The starting design is an 83-residue helical minibinder that rests its second and third helices against the ribonuclease VapC from Leptospira. Every structure and binding outcome here is a prediction from modeled complexes, not a measurement.

Target: MLIDSDVLIDYLRGYEKAIGWLHSISEPISISGYSYFELVEGCRNTKDLQRLEKFISVFEVLWLEEKEIQHALSILKINKFKNGMGFIDCLIGQTCISYKRRLYTFNLKHYKAFPGIKISKPYEK

Starting binder: MSYKEEAKKLIKEIKKLLKEGDKIKKENPDISELQINQLKKAKKLFEDIEKEVKKNKDDEKALKEYVEALEFVYHLVKNLIKQ

The two are predicted to dock like this:
């Protein structure tokens, strides 16, 4: 399974539904390297980063090859003006397709641009 | 319960789970490579946290963060070995 950055942000902020959900997962957890970039960018200081790194260290971090990045770029070109898709979401969506993993996220609107993508909400907010 | 006491309890429980996981890995050849790799990463994080708890026994703020990470490791390992 693949977890989007918004879920891990909720967890790190102490949101109880995120904690309960993550503690209930019984399958191996992965994160897109591009979600990792987004999480690092959101850290305010080195202490935030060190705390983040502990949790990321147990996840499999998934990266794209050049051809897959180019395919993500083609999806971005088609969808940029239709639905406001950002380049990070495009790379995360491509990661889900390339690795054939279900993405757990609250940002369902943008990922529908990827044919055959599997997405789910992890919990109700 | 203090964070120091909670960390000691979690460390004891995680050690028990990791020993159980080692048995399952030896006895069940069908365990996935992904599960094995995540268990290895969880074990490494646990060992690092255990060292930090020993170094920082009187730092309540640090111990709170270590307990948070230990709780995550506990649930992750427990759920992975139940499969």
């Amino acid at each position: 399974m693949l977890i989007d950055s918004d879920v891990l942000i909720d967890y790190l902020r102490g949101y109880e539904k995120a904690i309960g959900w993550l503690h209930s997962i019984s399958e191996p957890i992965s994160i897109s390297g591009y979600s990792y970039f987004e999480l690092v960018e959101g850290c305010r200081n080195t202490k935030d980063l060190q705390r983040l790194e502990k949790f990321i260290s147990v996840f499999e971090v998934l990266w794209l090859e050049e051809k897959e990045i180019q395919h993500a770029l083609s999806i971005l070109k088609i969808n940029k003006f239709k639905n406001g898709m950002g380049f990070i979401d495009c790379l995360i969506g491509q990661t889900c397709i390339s690795y054939k993993r279900r993405l757990y996220t609250f940002n369902l609107k943008h990922y529908k641009a990827f044919p055959g993508i599997k997405i789910s909400k992890p919990y109700e907010k | 319960m203090s964070y120091k006491e909670e960390a000691k309890k979690l460390i004891k429980e995680i050690k028990k789970l990791l020993k159980e996981g080692d048995k399952i890995k030896k006895e069940n050849p069908d365990i996935s490579e992904l599960q094995i790799n995540q268990l290895k990463k969880a074990k490494k994080l646990f060992e690092d946290i255990e060292k930090e708890v020993k170094k920082n026994k009187d730092d309540e703020k640090a111990l709170k963060e270590y307990v948070e990470a230990l709780e995550f490791v506990y649930h992750l390992v427990k759920n992975l070995i139940k499969q």

On the binder's second helix, Leu34, Gln35 and Gln38 gather around target Pro28, while Gln38 and Lys41 hydrogen-bond to the target's backbone. On the third, Phe72 lies against target Tyr11, Phe55, Val58 and Phe59, Glu68 pairs with target Arg51, and Asn79 bonds to the backbone of target His23 and Ile25. Each mutant alters the binder and is compared with the incumbent, the best design so far.

Q: If the starting design acquires Leu34→Arg and Lys61→Asp, which way does binding move?

A: Upward, most likely, and this mutant becomes the incumbent. Like leucine, Arg34 touches target Pro28, but it adds a bond to that residue's backbone and a salt bridge to Glu60, despite the nearby positive Arg101. On the third helix, Asp61 removes a positive charge from beside target Lys47. Either change could help.

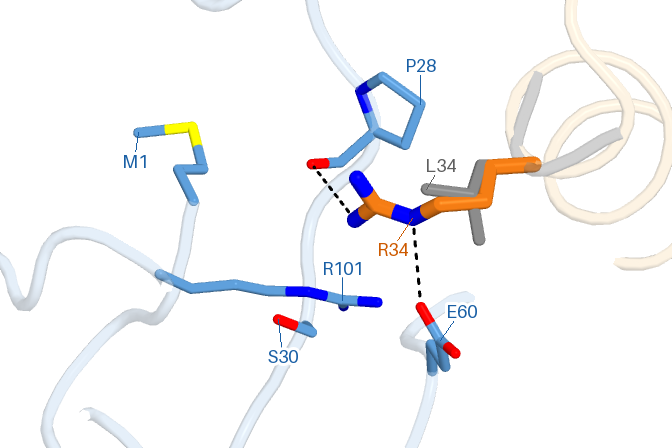
Leu34→Arg near target Pro28, Glu60 and Arg101, with the old side chain gray, the new one orange and target residues blue. These views use one predicted model apiece and draw its polar contacts as dashes; the discussion ignores those that don't recur across predictions.

Q: Do Ile24→Lys, Gln35→Thr and Ala69→Leu strengthen the predicted hold?

A: Yes, and all are carried forward. Ala69 hardly reaches target Lys54 and Phe55, whereas the longer Leu69 nestles against both, plausibly filling a gap beside the third helix. Thr35 draws back from target Pro28, and position 24 makes no lasting contact either way.

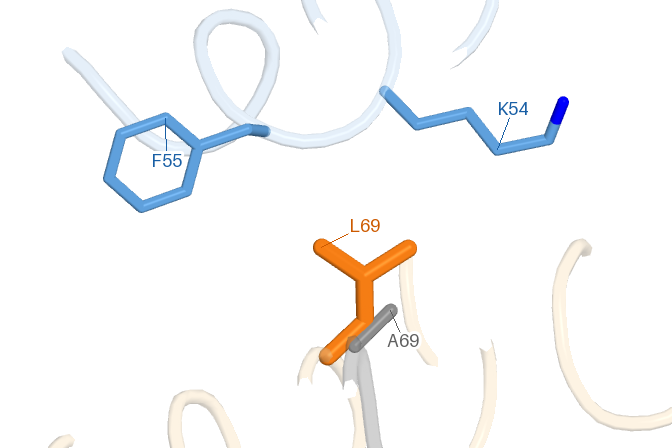
Ala69→Leu beside target Lys54 and Phe55.

Q: How does a mutant with Gln38→Trp, Phe72→Leu and Asn79→Gln compare with the incumbent?

A: It probably underperforms by a wide margin and is dropped. Leu72 keeps target Tyr11 and Phe55 but loses Leu22, Ile29, Val58 and Phe59, suggesting it is too small for this hydrophobic patch. Trp38 gives up the backbone bond to target Ile29, and Gln79 those to His23 and Ile25.

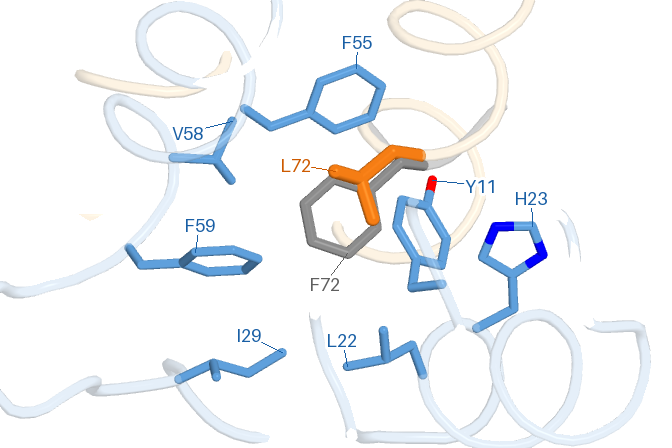
Phe72→Leu among target Tyr11, Leu22, Phe55, Val58 and Phe59.

Q: Suppose the incumbent gains Leu45→Gln and Phe72→Trp: where does binding go?

A: Downward, most likely, so neither is kept. Trp72 covers much the same patch, trading target Tyr11 for His23 and bonding to the Phe55 backbone. Gln45, on the second helix, swaps packing against target Lys54 for hydrogen bonds to its backbone and to Ser57. These contacts do not readily explain the decline.

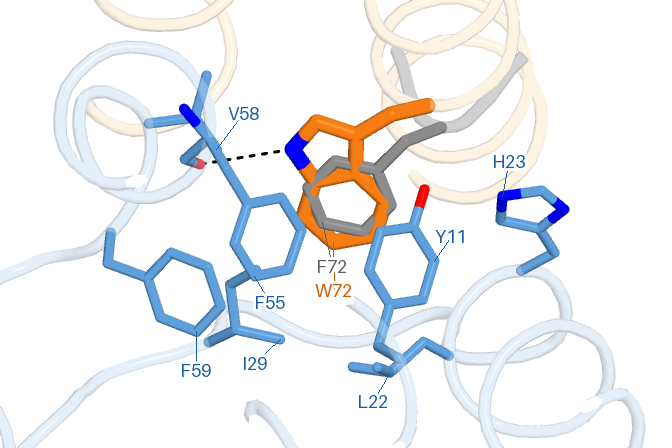
Phe72→Trp among target Tyr11, His23, Phe55 and Val58.

Q: Do Glu65→Asp, Glu68→Ile and Leu76→Ala tighten the modeled grip?

A: No, predicted binding weakens, and the incumbent stays. All lie on the third helix. Ile68 cannot form glutamate's salt bridge with target Arg51, and the shorter Asp65 still pairs with Lys47 but no longer rests on Arg51. Ala76 loses already faint contacts. Letting go of the arginine is a plausible cost.

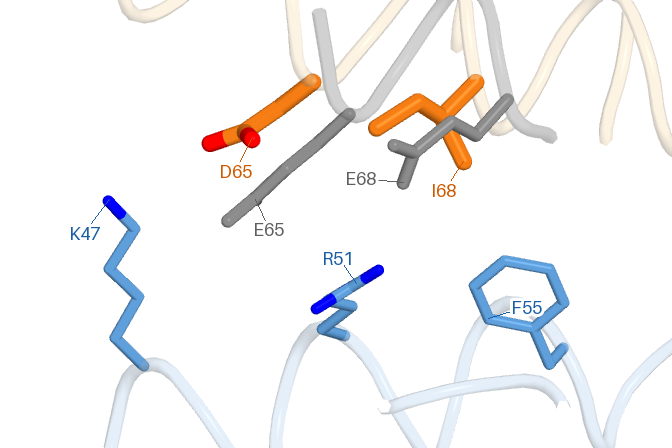
Glu65→Asp and Glu68→Ile near target Lys47 and Arg51.

Q: How do Gln38→Asp, Glu65→Gln and Leu69→Phe fare against the incumbent?

A: They probably fare far worse and are discarded. Asp38 is shorter than glutamine and lacks its hydrogen-bond donor, and the links to the backbone of target Ile29 and Val58 vanish. Neutral Gln65 loses the salt bridge to target Lys47. Phe69 adds contact with target Arg51, apparently without making up the difference.

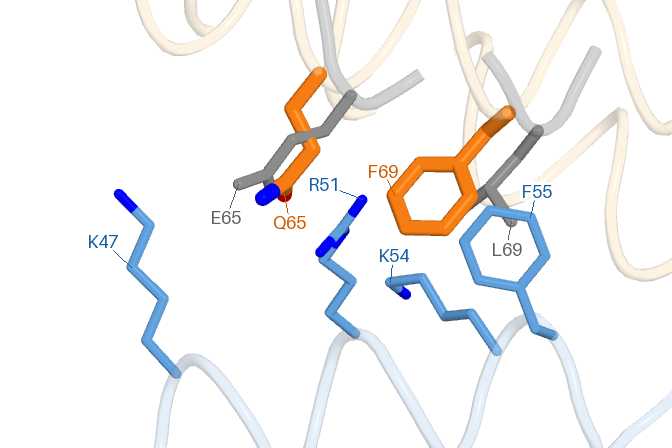
Leu69→Phe and Glu65→Gln beside target Lys47, Arg51, Lys54 and Phe55.

Q: With Lys24→Ile, Arg34→Leu and Leu69→Ala, which direction does binding take?

A: Most likely downward, so these reversions are rejected. Leu34 retains only its contact with target Pro28, Ala69 falls short of Lys54 and Phe55 again, and position 24 remains off the interface. The losses at 34 and 69 cannot be weighed separately.

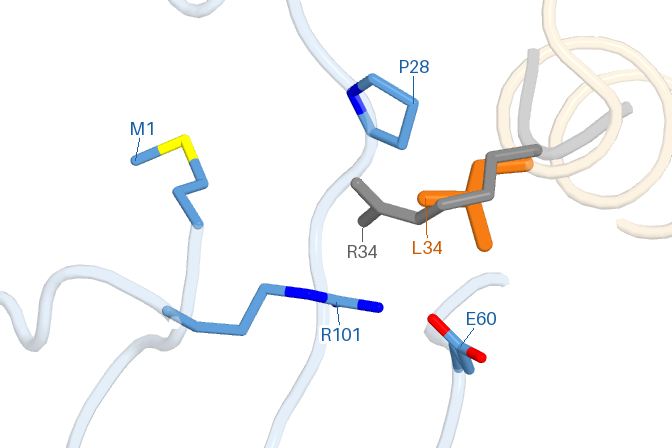
Arg34→Leu near target Pro28, Glu60 and Arg101.

Q: Are Phe72→Leu, Leu76→Ala and Leu80→Phe expected to strengthen binding?

A: No, the prediction is much weaker binding, and none is retained. Leu72 reaches only target Phe55 and Val58, and Ala76 has no stable partner. Phe80, though larger than leucine, loses touch with target Glu27. The third helix seems to have surrendered much of its packing.

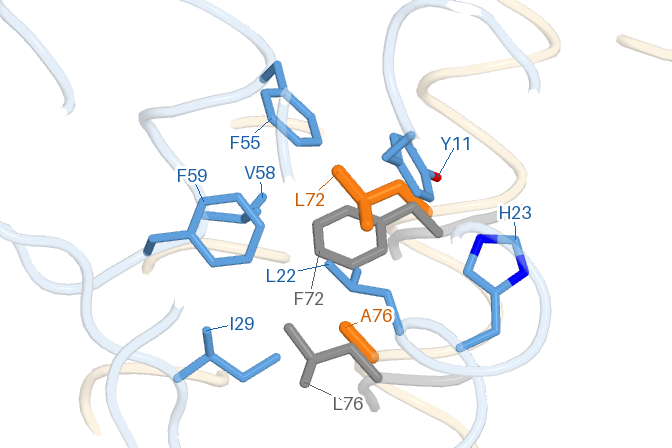
Phe72→Leu and Leu76→Ala facing target Ile29, Phe55, Val58 and Phe59.

Q: How does a mutant with Lys41→Arg, Lys57→Pro and Glu71→Leu measure up?

A: It probably outperforms the incumbent and replaces it. Arg41 keeps lysine's contacts with target Val58 and Phe59, bonds to the Val58 backbone and extends to Glu60. Its broad, donor-rich tip may suit this exposed backbone. Pro57 sits in a binder loop off the interface, and position 71 only grazes target His23 before and after, though either could help indirectly.

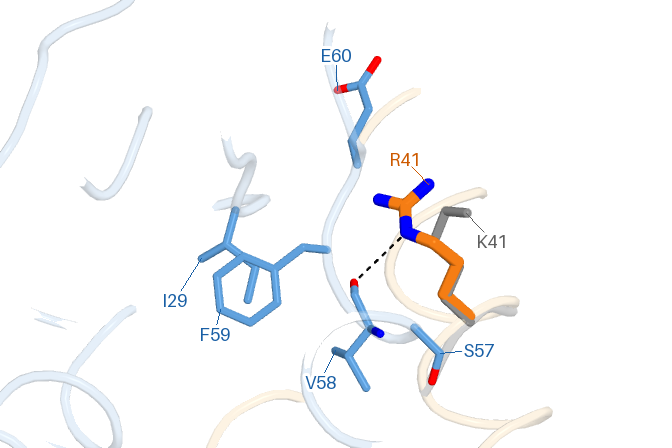
Lys41→Arg beside target Val58, Phe59 and Glu60.

Q: If the incumbent takes on Arg34→Val and Leu45→Thr, does binding rise or fall?

A: Probably neither, and the incumbent stands. Arg34 no longer pairs with target Glu60 in this background, so valine may sacrifice little by touching Pro28 alone. Thr45 stays on target Val58 and exchanges contact with Lys54 for a hydrogen bond to Ser57.

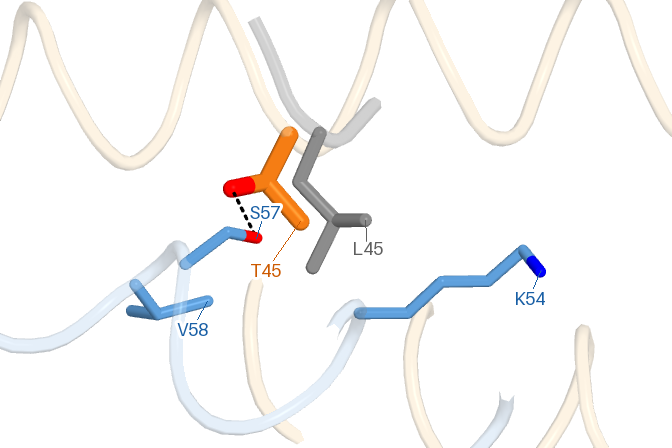
Leu45→Thr near target Lys54, Ser57 and Val58.

Q: Do Leu69→Ile, Phe72→Ile and Leu80→Met improve the predicted hold?

A: No, computed binding drops sharply, and they are set aside. Ile69 preserves leucine's partners, and Met80 spreads over target Ser26, Glu27 and Pro28. Ile72 picks up target Tyr11 but loses Ile29, Val58 and Phe59, making the missing aromatic ring the leading suspect.

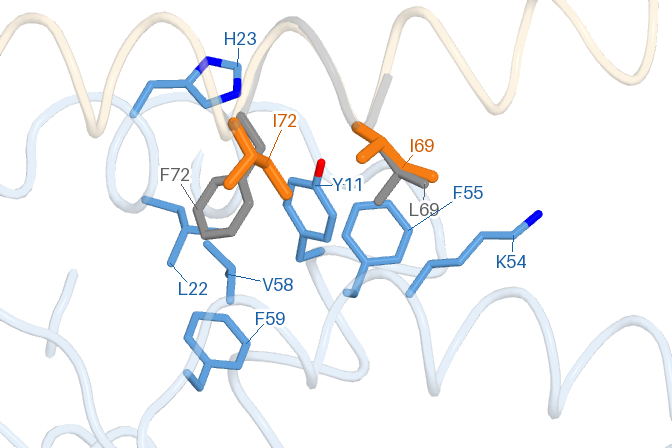
Phe72→Ile and Leu69→Ile against target Leu22, Lys54, Phe55 and Val58.

Q: How do Gln38→His and Asp61→Ser compare with the incumbent's residues?

A: They probably underperform and are not adopted. His38 still bonds to the backbone of target Val58 but merely leans on Ile29, perhaps because a rigid ring cannot bridge them as glutamine does. Ser61 gains a hydrogen bond to target Lys47, evidently without rescuing the mutant.

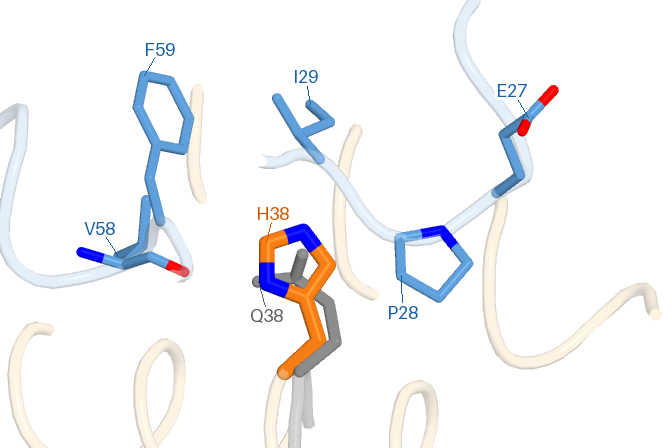
Gln38→His beside target Pro28, Ile29 and Val58.

Q: Where would Asp61→Asn and His75→Tyr take binding?

A: Probably nowhere, leaving the incumbent in place. On the third helix, Tyr75 lies against target His23 just as histidine does. Asp61 only brushes target Lys47, so a neutral replacement with no lasting contact may cost little.

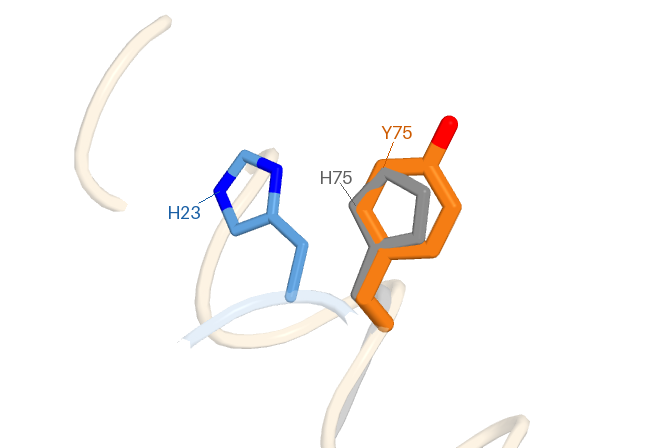
His75→Tyr against target His23.

Q: Do Arg34→Lys, Asp61→Arg and Asn79→Ser strengthen modeled binding?

A: No, it is predicted to weaken, and none is kept. Arg61 puts positive charge back beside target Lys47, while the shorter Ser79 holds the Ile25 backbone but loses that of His23. Both are plausible penalties. Lys34 stays on target Pro28, still near the like-charged Arg101.

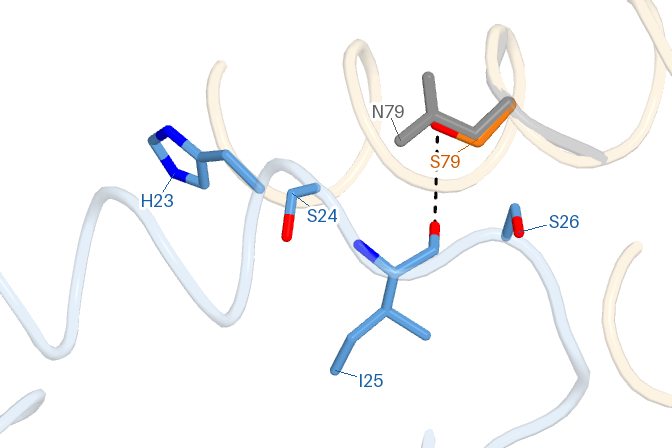
Asn79→Ser beside target His23, Ile25 and Ser26.

Q: How does a mutant carrying Lys8→Glu, Arg34→Gln and Lys44→Arg stand against the incumbent?

A: It probably matches it, so the incumbent remains. Binder positions 8 and 44 have no steady target partners. Gln34 keeps target Pro28 and sheds both the packing and the repulsion with Arg101, which may roughly cancel.

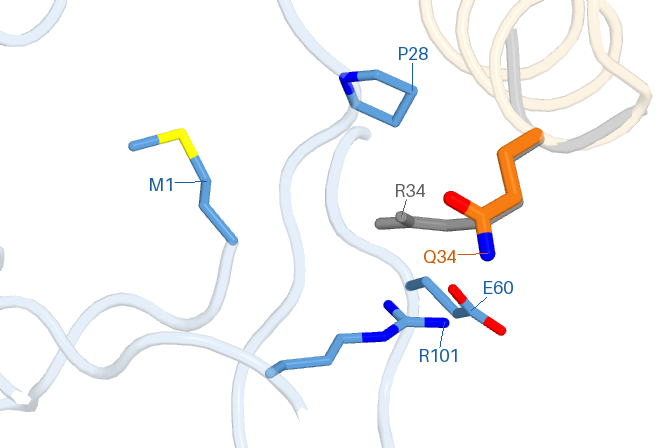
Arg34→Gln near target Pro28, Glu60 and Arg101.

Q: Given Arg41→Glu, Leu71→Glu and His75→Arg, which way does binding shift?

A: Downward, most likely, and the mutant is dropped. Glu41 cannot donate a hydrogen bond to the target's Val58 backbone, and it loses Phe59 and Glu60, whose negative charge may repel it. Positions 71 and 75 meet target His23 much as before, pointing suspicion at 41.

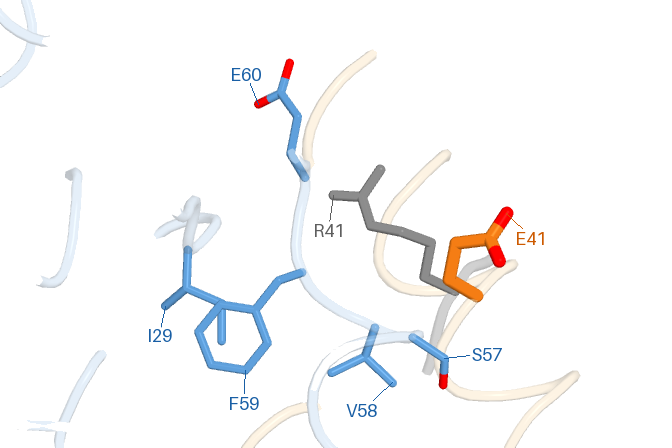
Arg41→Glu beside target Val58, Phe59 and Glu60.

Q: Are Arg34→Gln and Leu71→Ile predicted to firm up the hold?

A: No, expected binding stays roughly where it is, and neither is adopted. Gln34 again keeps target Pro28 while leaving Arg101, and Ile71 skims His23 as leucine does. Both positions appear tolerant of these swaps.

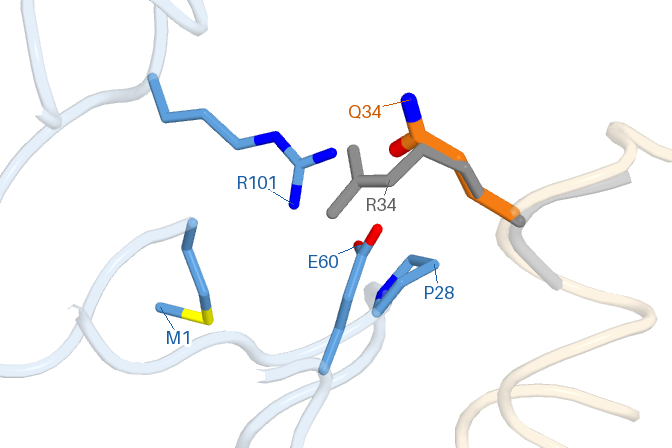
Arg34→Gln beside target Pro28 and Arg101.

The best design overall carries Ile24→Lys, Leu34→Arg, Gln35→Thr, Lys41→Arg, Lys57→Pro, Lys61→Asp, Ala69→Leu and Glu71→Leu. It is predicted to bind far better than the start, with a confidently modeled interface.

Final binder: MSYKEEAKKLIKEIKKLLKEGDKKKKENPDISERTINQLKRAKKLFEDIEKEVKKNPDDEDALKEYVELLLFVYHLVKNLIKQ

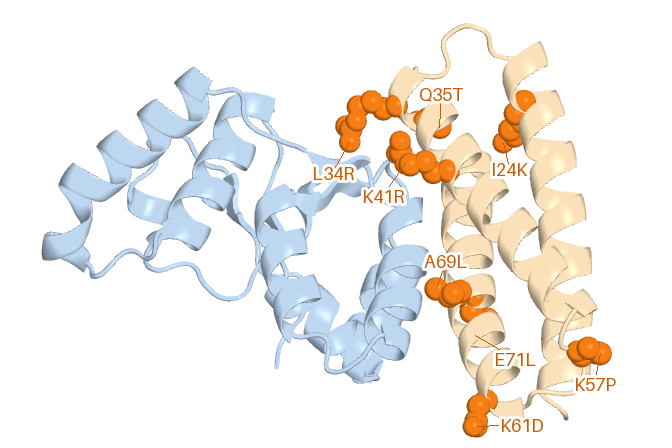
The final complex, with the target pale blue, the binder pale orange and side chains that differ from the start as orange spheres.

Because mutations always come in groups, each position's role is an inference. The predictions favor phenylalanine at binder position 72, spanning target Leu22, Ile29, Phe55, Val58 and Phe59, with Leu69 alongside on Lys54 and Phe55. Around this core they favor side chains that hydrogen-bond to exposed target backbone: Gln38 to Ile29 and Val58, Arg41 to Val58, and Asn79 to His23 and Ile25. Facing the target's positive helix, they favor Glu68 opposite Arg51 and an acidic or neutral residue at 61. Binder positions 34, 45, 71 and 75 accept some variety.

The changes to avoid, according to the predictions, are shrinking or enlarging Phe72, replacing Gln38 or Asn79, putting an acid at 41, giving up the salt bridge at 68, and placing positive charge beside target Lys47.